The target was excinuclease ABC subunit C from Candidatus Giovannonibacteria, and the sequence used may represent a single domain of the protein. The binding site combined strand, loop and helical surfaces, and the binder was an antibody Fv.

Target sequence: MYFVYVLQSQKDGIIHIGSTGNVEKRLLAHNAGKVSYTKHKKPWQLIYREEVRDKHRAFSLERFYKTPQGQSILKKKIESKSQA

Starting design: VH: QVQLQQSGDDLVKPGASVKLSCKASGYTFTSPTMDWIKQRPGQGLEWIGRINLKNGNTYYNEIFKGKATLTVDISSSTAYIQLSSLSSEDSAVYFCARPDSFVPGLLYWGQGTSVTVSS VL: DIQMTQSPASLSASVGETVTITCRTSGDIDGSLAWYQQKQGKSPQLLVYNADNLADGVPSRFSGSGSVTQYTLKISSLQPEDFGNYYCQHHYDNYPTFGGGTKVEIK

Folding the sequences together gives this model.
């Protein structure tokens, strides 16, 4: 069981997209400053997660969400959940 | 789309202060930050500082500490810059700008406000 | 603070030529670099972010590259509308300073 997750920096609002088997543990690592890509922008808030069947599909979806087309789709998914 | 609406140009006297505004509108997915940039006539861009529009936290270029004060009215999504003890070196166009949450860098820019300090 | 050194300060080129502009940083910014175009009397416009990602609506003749401390903006097949000033800026942290700028003149 894997997830694609989206964090938003509470310092500047920039988005980080990642994939993991454990969203809660990964968020704690980001906020503890243990991830070099994200440590300068902590603290982070989880704003979206999506369950994916396996690691390879999660990685592929993460890469897609990092494209302009994927970002447009992801924005709509995030907005839909906040309205519901 | 996102719009940043800046206050009108000012003509001010040396030693005075001026407060410029930048109102953000038309957006649901932007960074909560607003940056301020100075550009003197014929010169390059100077980053002044950044303010978080949600909590008011500020980050300053060291050379603008004591000159610029960034504030925010959270309820209206309006950022302000106050420039104190004005001199001719403060005559410039001042821009507000902000990133999109998915596009780092300054994607959205205001039209700029021209401040002229008369000698 | 991360120091941004941009070169050249100015250049002249003919329509159809390819030009490059370089930005060097005092520390590793892990590709967190943006490029802007500013035309006379206008606000800057984002061209490139994350070193090599073209902003939406920017013509494909613009491209960015680089890593660590050295970054390049390339303009292929220069057009009359490309004349103006170009700036690099890092977005590595909450202190995103600019390079000194490059004036591109078309002859």
């Amino acid at each position: 069981m894997y997830f694609v997750y989206v964090l938003q920096s509470q310092k500047d609002g920039i988005i980080h997209i990642g994939s993991t088997g454990n969203v809660e543990k990964r968020l704690l690592a980001h906020n503890a400053g243990k991830v070099s890509y994200t440590k300068h922008k902590k603290p982070w808030q989880l704003i979206y997660r999506e369950e994916v069947r396996d690691k390879h599909r999660a990685f592929s979806l993460e890469r897609f969400y990092k494209t302009p087309q994927g970002q447009s789709i992801l924005k709509k998914k995030i907005e839909s959940k906040s309205q519901a | 789309q996102v719009q940043l609406q800046q206050s009108g140009d000012d003509l001010v006297k040396p030693g005075a202060s001026v407060k410029l505004s930048c109102k953000a509108s038309g957006y649901t997915f932007t960074s909560p930050t607003m940056d301020w940039i100075k550009q003197r006539p014929g010169q390059g861009l100077e980053w002044i500082g950044r303010i978080n529009l949600k909590n008011g936290n500020t980050y300053y270029n060291e050379i603008f500490k004591g000159k610029a004060t960034l504030t925010v009215d959270i309820s209206s999504s309006t950022a302000y810059i106050q420039l104190s003890s004005l001199s001719s070196e403060d005559s410039a166009v001042y821009f507000c700008a902000r990133p999109d949450s998915f596009v780092p860098g300054l994607l959205y820019w205001g039209q700029g406000t021209s401040v002229t300090v008369s000698s | 603070d991360i120091q941004m050194t941009q070169s050249p300060a100015s250049l002249s080129a003919s329509v159809g030529e390819t030009v490059t502009i370089t930005c060097r940083t005092s520390g590793d910014i892990d590709g967190s670099l943006a490029w802007y175009q500013q035309k006379q009397g206008k606000s800057p416009q984002l061209l490139v972010y994350n070193a090599d990602n073209l902003a939406d609506g920017v013509p494909s003749r613009f491209s960015g590259s680089g890593s660590v401390t050295q970054y390049t903006l390339k303009i292929s097949s220069l057009q009359p509308e490309d004349f103006g000033n170009y700036y690099c800026q890092h977005h590595y942290d909450n202190y995103p300073t600019f390079g000194g700028g490059t004036k591109v003149e078309i002859k």

All structures and outcomes described here were predicted by computation, and none was measured in an experiment. Binder residues carry the prefix H: (heavy chain) or L: (light chain) and are numbered sequentially along each chain, while target residues have no prefix.

The site included a charged loop at Lys11 and Asp12, leading into a strand bearing Gly13, Ile14, Ile15 and Ile17. Helical residues from Lys66 to Glu79 formed one flank, and a largely polar stretch from Ser36 to Lys41 formed another. In the starting design, CDR-H1 and CDR-H2 gathered around Asp12, CDR-H3 lay against the strand and the helix, and the light chain touched Tyr37 and His40. Each mutant was made from, and compared with, the best design up to that point, called the working design.

The double substitution H:D100V/H:F102Y made predicted binding far weaker. H:Asp100 in CDR-H3 had formed a salt bridge with Lys75, while H:Phe102 had nestled among Ile15, Ile17, Gln71, Leu74 and Lys75. Valine cannot pair with a charge, and tyrosine adds a hydroxyl to a ring that had occupied a mostly nonpolar patch, so either change could have been costly. The mutant could not be placed reliably on the target, and the two effects were not separated.

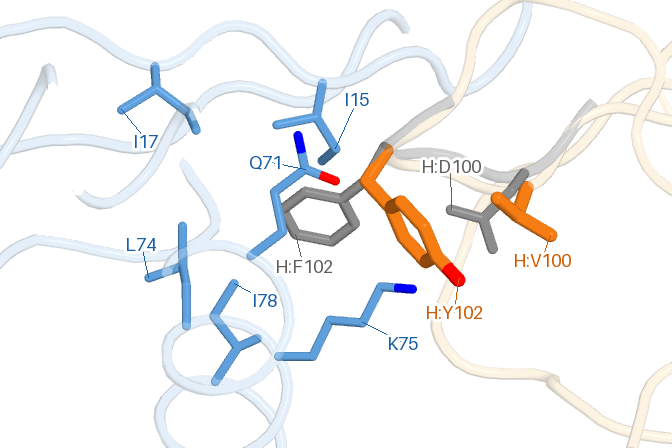
H:D100V/H:F102Y laid onto the earlier design's pose, with old side chains in gray, new ones in orange, and target residues Ile15, Ile17, Gln71, Leu74, Lys75 and Ile78 in blue. The close-ups each come from a single predicted structure, whose polar contacts are dashed; a bond that most other predictions lack is treated as absent in the text.

L:N94L, in CDR-L3, gave a predicted gain. The asparagine had only grazed Lys11, Asp12 and Lys41, whereas leucine settled against Lys11 and Asp12. Charged residues still offer nonpolar surface, especially along the stem of a lysine, and leucine probably made better use of it. Elsewhere, H:Pro104 came to rest on Ile14 and the backbone of L:His91 formed a hydrogen bond with Lys41, suggesting a closer fit overall. This mutant became the working design.

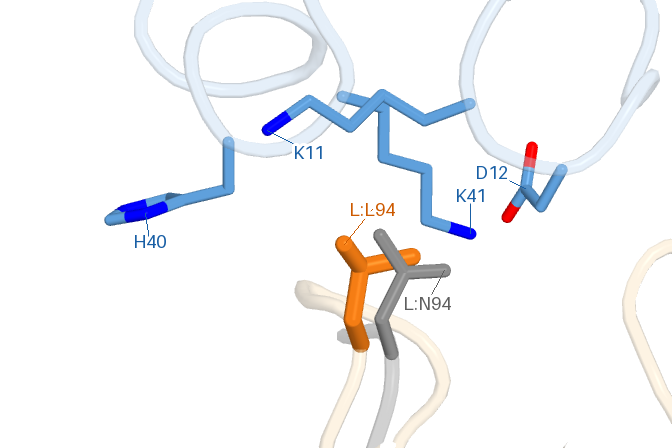
L:N94L with target residues Lys11, Asp12, His40 and Lys41.

At the neighbouring position, L:D93E brought a large predicted loss. The aspartate had rested against His40, but with glutamate no dependable binding arrangement emerged. Because the charge was preserved, the extra methylene was the likely difficulty, perhaps displacing the carboxylate or disturbing the shape of CDR-L3. A chemically conservative substitution can still be a considerable geometric one.

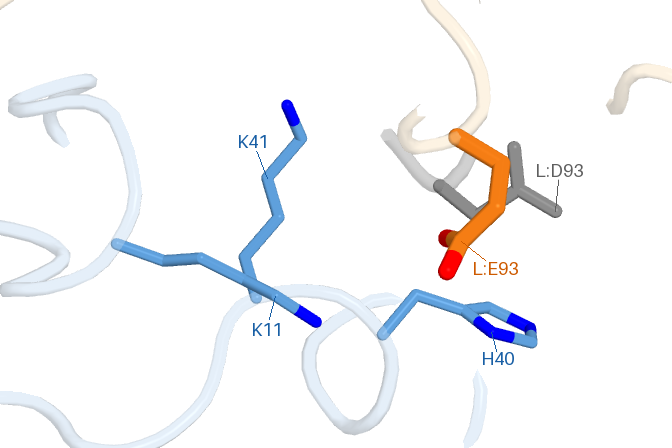
L:D93E with target residues Lys11, His40 and Lys41.

The mutant H:F29M/L:S32Y was expected to be a much weaker binder. H:Phe29 in CDR-H1 had lain across Lys75, Ile78 and Glu79, and L:Ser32 in CDR-L1 had just reached Tyr37. The substitutions exchanged a flat ring for a flexible chain at one position and introduced a bulky ring at the other. The modelled complex was too uncertain to show whether lost packing, new crowding or both were responsible.

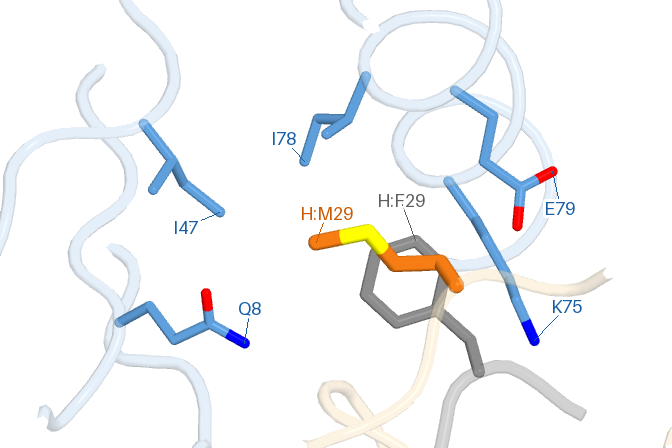
The H:F29M substitution with target residues Gln8, Ile47, Lys75, Ile78 and Glu79.

With H:F102N, predicted binding was greatly reduced. The phenylalanine had bridged Ile15 and Ile17 on the strand and Gln71, Leu74 and Lys75 on the helix, and the mutant had no well-defined position on the target. A small polar amide presumably could neither fill that space nor repay the cost of being withdrawn from water. As a single substitution, it pointed directly to the importance of this side chain.

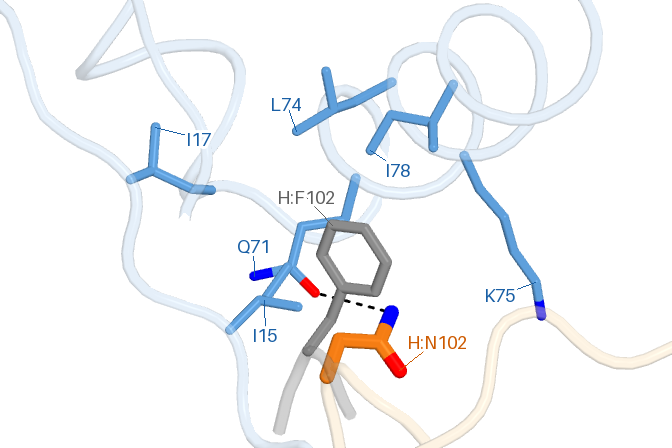
H:F102N with target residues Ile15, Ile17, Gln71, Leu74, Lys75 and Ile78.

When L:N53D was introduced in CDR-L2, the modelled interface deteriorated. The asparagine had made only glancing contact with Lys66, and the aspartate held no consistent contact with the target. Placing an acid near a lysine therefore did not produce a salt bridge. The added charge may have been unfavourable in this setting, although so marginal a contact explained little.

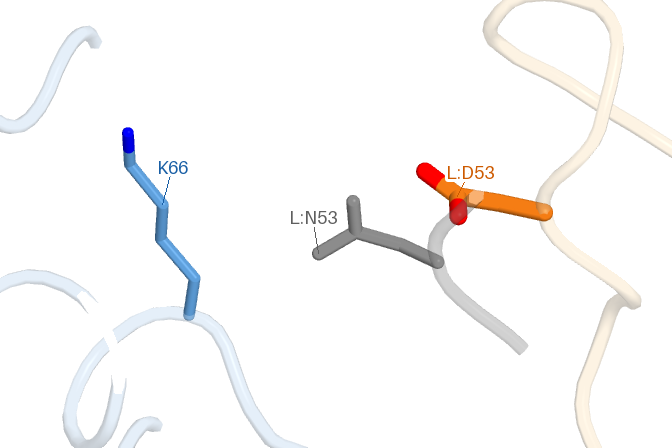
L:N53D with target residue Lys66.

L:S32H left predicted binding essentially unchanged. Histidine, like the serine before it, only brushed Tyr37. The larger side chain was apparently accommodated without forming a useful interaction with the target's ring, and the working design kept its serine.

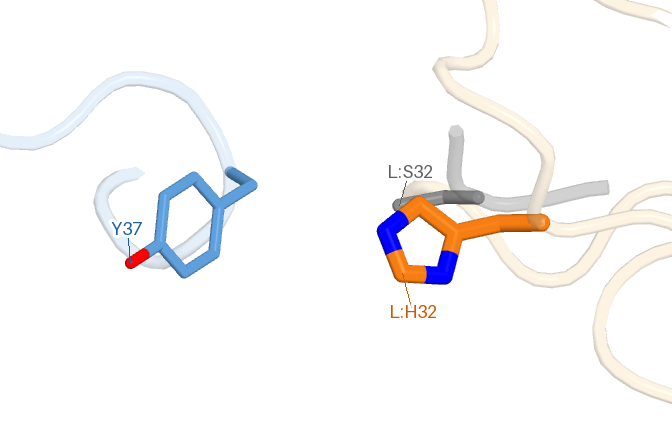
L:S32H with target residue Tyr37.

The framework substitution L:Y49N led to weaker predicted binding. In the working design L:Tyr49 formed a hydrogen bond with Gln71, whereas asparagine made no lasting contact. Although an amide can also form hydrogen bonds, it probably fell short of the distance that the tyrosine spanned. The functional surface of the binder thus appeared to extend beyond its CDRs.

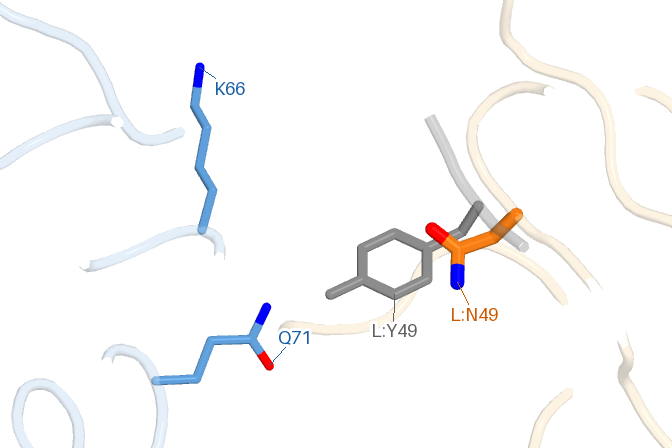
L:Y49N with target residues Lys66 and Gln71.

H:F29S produced neither a clear predicted gain nor a loss, and was not retained. Serine gave up the packing of phenylalanine against Lys75, Ile78 and Glu79 and established nothing stable in its place. That packing therefore seemed to contribute little on balance, in contrast to the packing of H:Phe102. The result also cast some suspicion on L:S32Y in the earlier double mutant, though neither of that mutant's substitutions was examined alone.

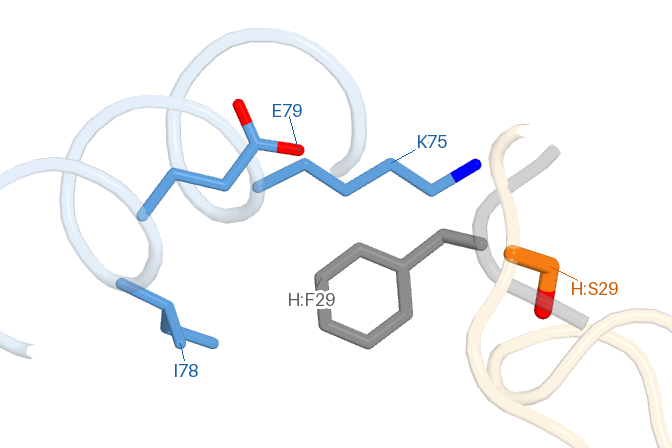
H:F29S with target residues Lys75, Ile78 and Glu79.

With L:N53I/L:D93S, predicted binding was stronger, and both substitutions joined L:N94L in the working design. L:Ile53 had no persistent contact where asparagine had skimmed Lys66, and L:Ser93 lay against His40 as aspartate had. These contacts did not account for the gain. A small neutral residue at L:93 may have been easier to bury than a carboxylate, which would be compatible with the poor showing of glutamate, but neither substitution could be credited individually.

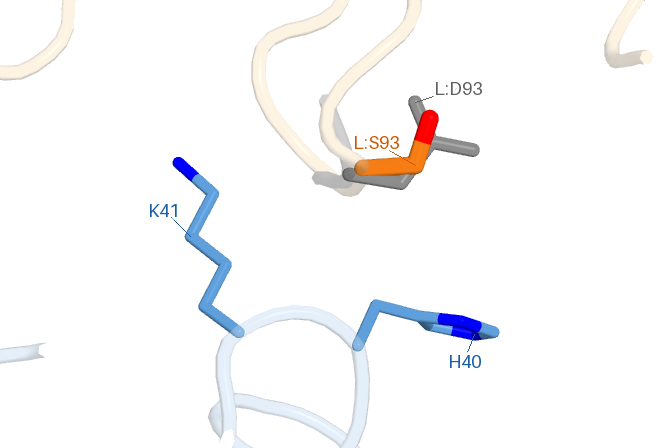
The L:D93S substitution with target residues His40 and Lys41.

H:T33M, in CDR-H1, resulted in a predicted loss. Methionine contacted Asp12 just as threonine had, but the adjacent H:Pro32 lost its packing against Gly13. The hydrogen bond from L:Tyr92 to Ser36 shifted to that residue's backbone, and H:Arg50 was no longer close to the like charge of Lys41. The longer side chain may have nudged the binder away from its fit around the Asp12 loop, at a cost greater than any relief from repulsion.

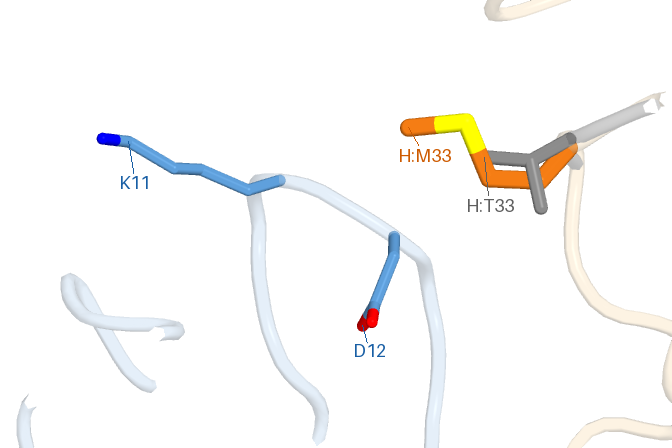
H:T33M with target residues Lys11 and Asp12.

After L:Y92F in CDR-L3, predicted binding was about the same. Removing the hydroxyl eliminated the hydrogen bond to Ser36, and L:Ser93 lost its contact with His40, but the phenylalanine ring still lay against that histidine. The hydrogen bond appeared dispensable, perhaps because water could satisfy Ser36 equally well. Tyrosine remained in the working design.

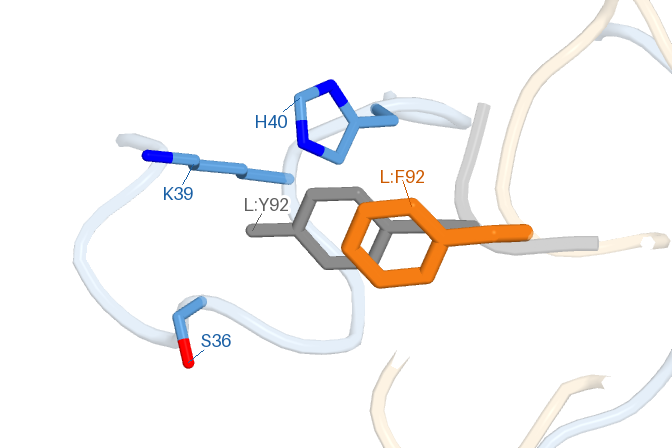
L:Y92F with target residues Ser36, Lys39 and His40.

The pair H:S101T/L:D30N reduced predicted binding. In CDR-H3, threonine preserved the backbone-to-backbone hydrogen bond with Ile15 and added packing against it, but lost the bond that serine had made to the backbone of Gly13. In CDR-L1, asparagine stayed against Tyr37 without the aspartate's hydrogen bond to its backbone. L:Asn50 also lost a hydrogen bond to Tyr37, and L:Tyr92 switched to the backbone of Ser36. These polar contacts probably depended on exact geometry, since threonine adds a branching methyl and asparagine replaces an acceptor with a donor, but the share of each substitution was unresolved.

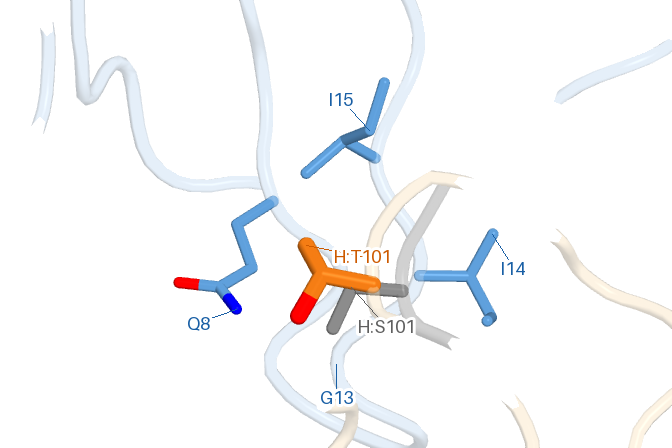
The H:S101T substitution with target residues Gln8, Gly13, Ile14 and Ile15.

With H:S31Y/H:F102Y, the modelled interface deteriorated sharply. H:Ser31 in CDR-H1 had bonded to the backbone of Asp12, and its replacement formed a hydrogen bond with Asp12 while covering Asp12, Gly13 and Ile14. H:Tyr102 kept most of the phenylalanine's neighbours and bonded to Gln71 through its backbone, but touched Ile78 instead of Ile17. H:Phe29 came away from the helix, and L:Tyr92 gained a bond to the Ser36 backbone. The new contacts may have reflected a binder displaced by bulkier side chains. Both mutants containing H:F102Y had now fared very poorly, which implicated it without isolating it.

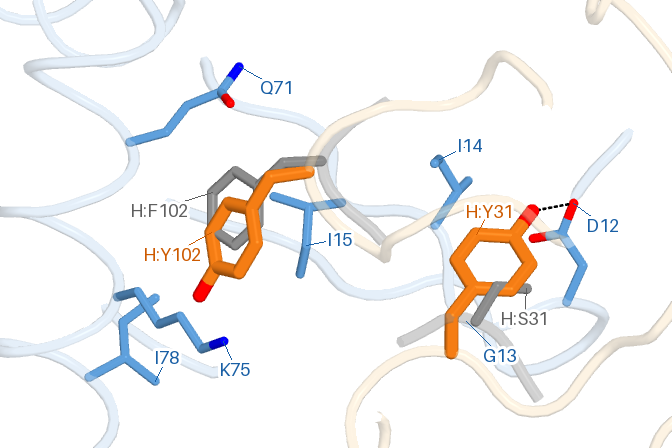
H:S31Y/H:F102Y with target residues Asp12, Gly13, Ile14, Ile15, Gln71, Lys75 and Ile78.

H:P99A improved predicted binding and was carried forward. Proline at the base of CDR-H3 had packed against Ile14, which the smaller alanine scarcely reached, so direct contact did not explain the improvement. One possibility was that releasing the backbone constraint of proline allowed the following residues, H:Asp100 to H:Phe102, to meet the target with less strain.

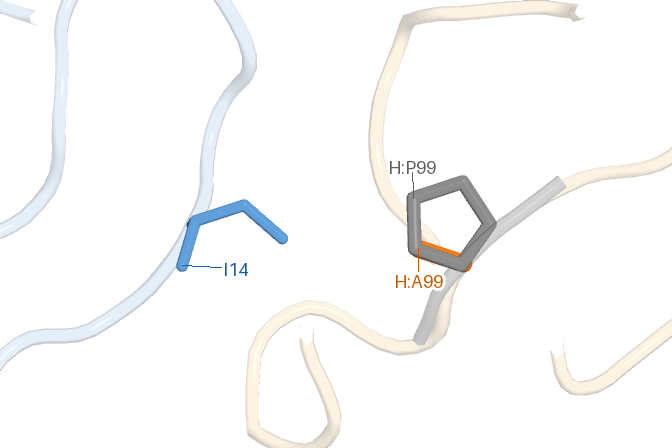
H:P99A with target residue Ile14.

The best design overall was therefore H:P99A/L:N53I/L:D93S/L:N94L. It was expected to be a far stronger binder than the starting design, and its interface was modelled with confidence.

Final design: VH: QVQLQQSGDDLVKPGASVKLSCKASGYTFTSPTMDWIKQRPGQGLEWIGRINLKNGNTYYNEIFKGKATLTVDISSSTAYIQLSSLSSEDSAVYFCARADSFVPGLLYWGQGTSVTVSS VL: DIQMTQSPASLSASVGETVTITCRTSGDIDGSLAWYQQKQGKSPQLLVYNADILADGVPSRFSGSGSVTQYTLKISSLQPEDFGNYYCQHHYSLYPTFGGGTKVEIK

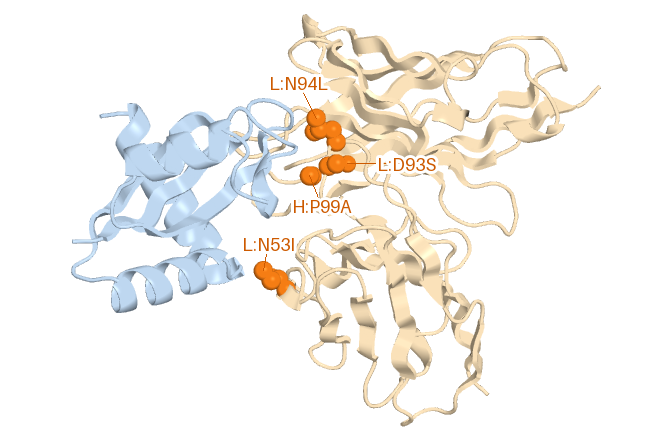
The whole final complex, with the target in pale blue, the binder in pale orange and the side chains that differ from the start as orange spheres.

Taken together, the predictions favoured a binder anchored by phenylalanine at H:102, between the strand residues Ile15 and Ile17 and the helix around Leu74. Beside it, the best design kept an acid at H:100 for Lys75 and a serine at H:101 for the strand backbone, although these were only ever changed in double mutants. The Lys11 and Asp12 loop was held by H:Arg50, H:Asn52 and compact residues at H:31 and H:33, and it favoured the nonpolar leucine over asparagine at L:94. Gln71 was best served by the long reach of tyrosine at L:49, Tyr37 had polar partners in L:Asp30 and L:Asn50, and His40 accepted either tyrosine or phenylalanine at L:92. Alanine was preferred at H:99, as was the combination of isoleucine at L:53 and serine at L:93, whereas the ring at H:29 was dispensable. The predictions argued against a small polar residue at H:102 and probably tyrosine as well, against longer side chains at H:33 and L:93, against an acid at L:53, and against shortening L:49.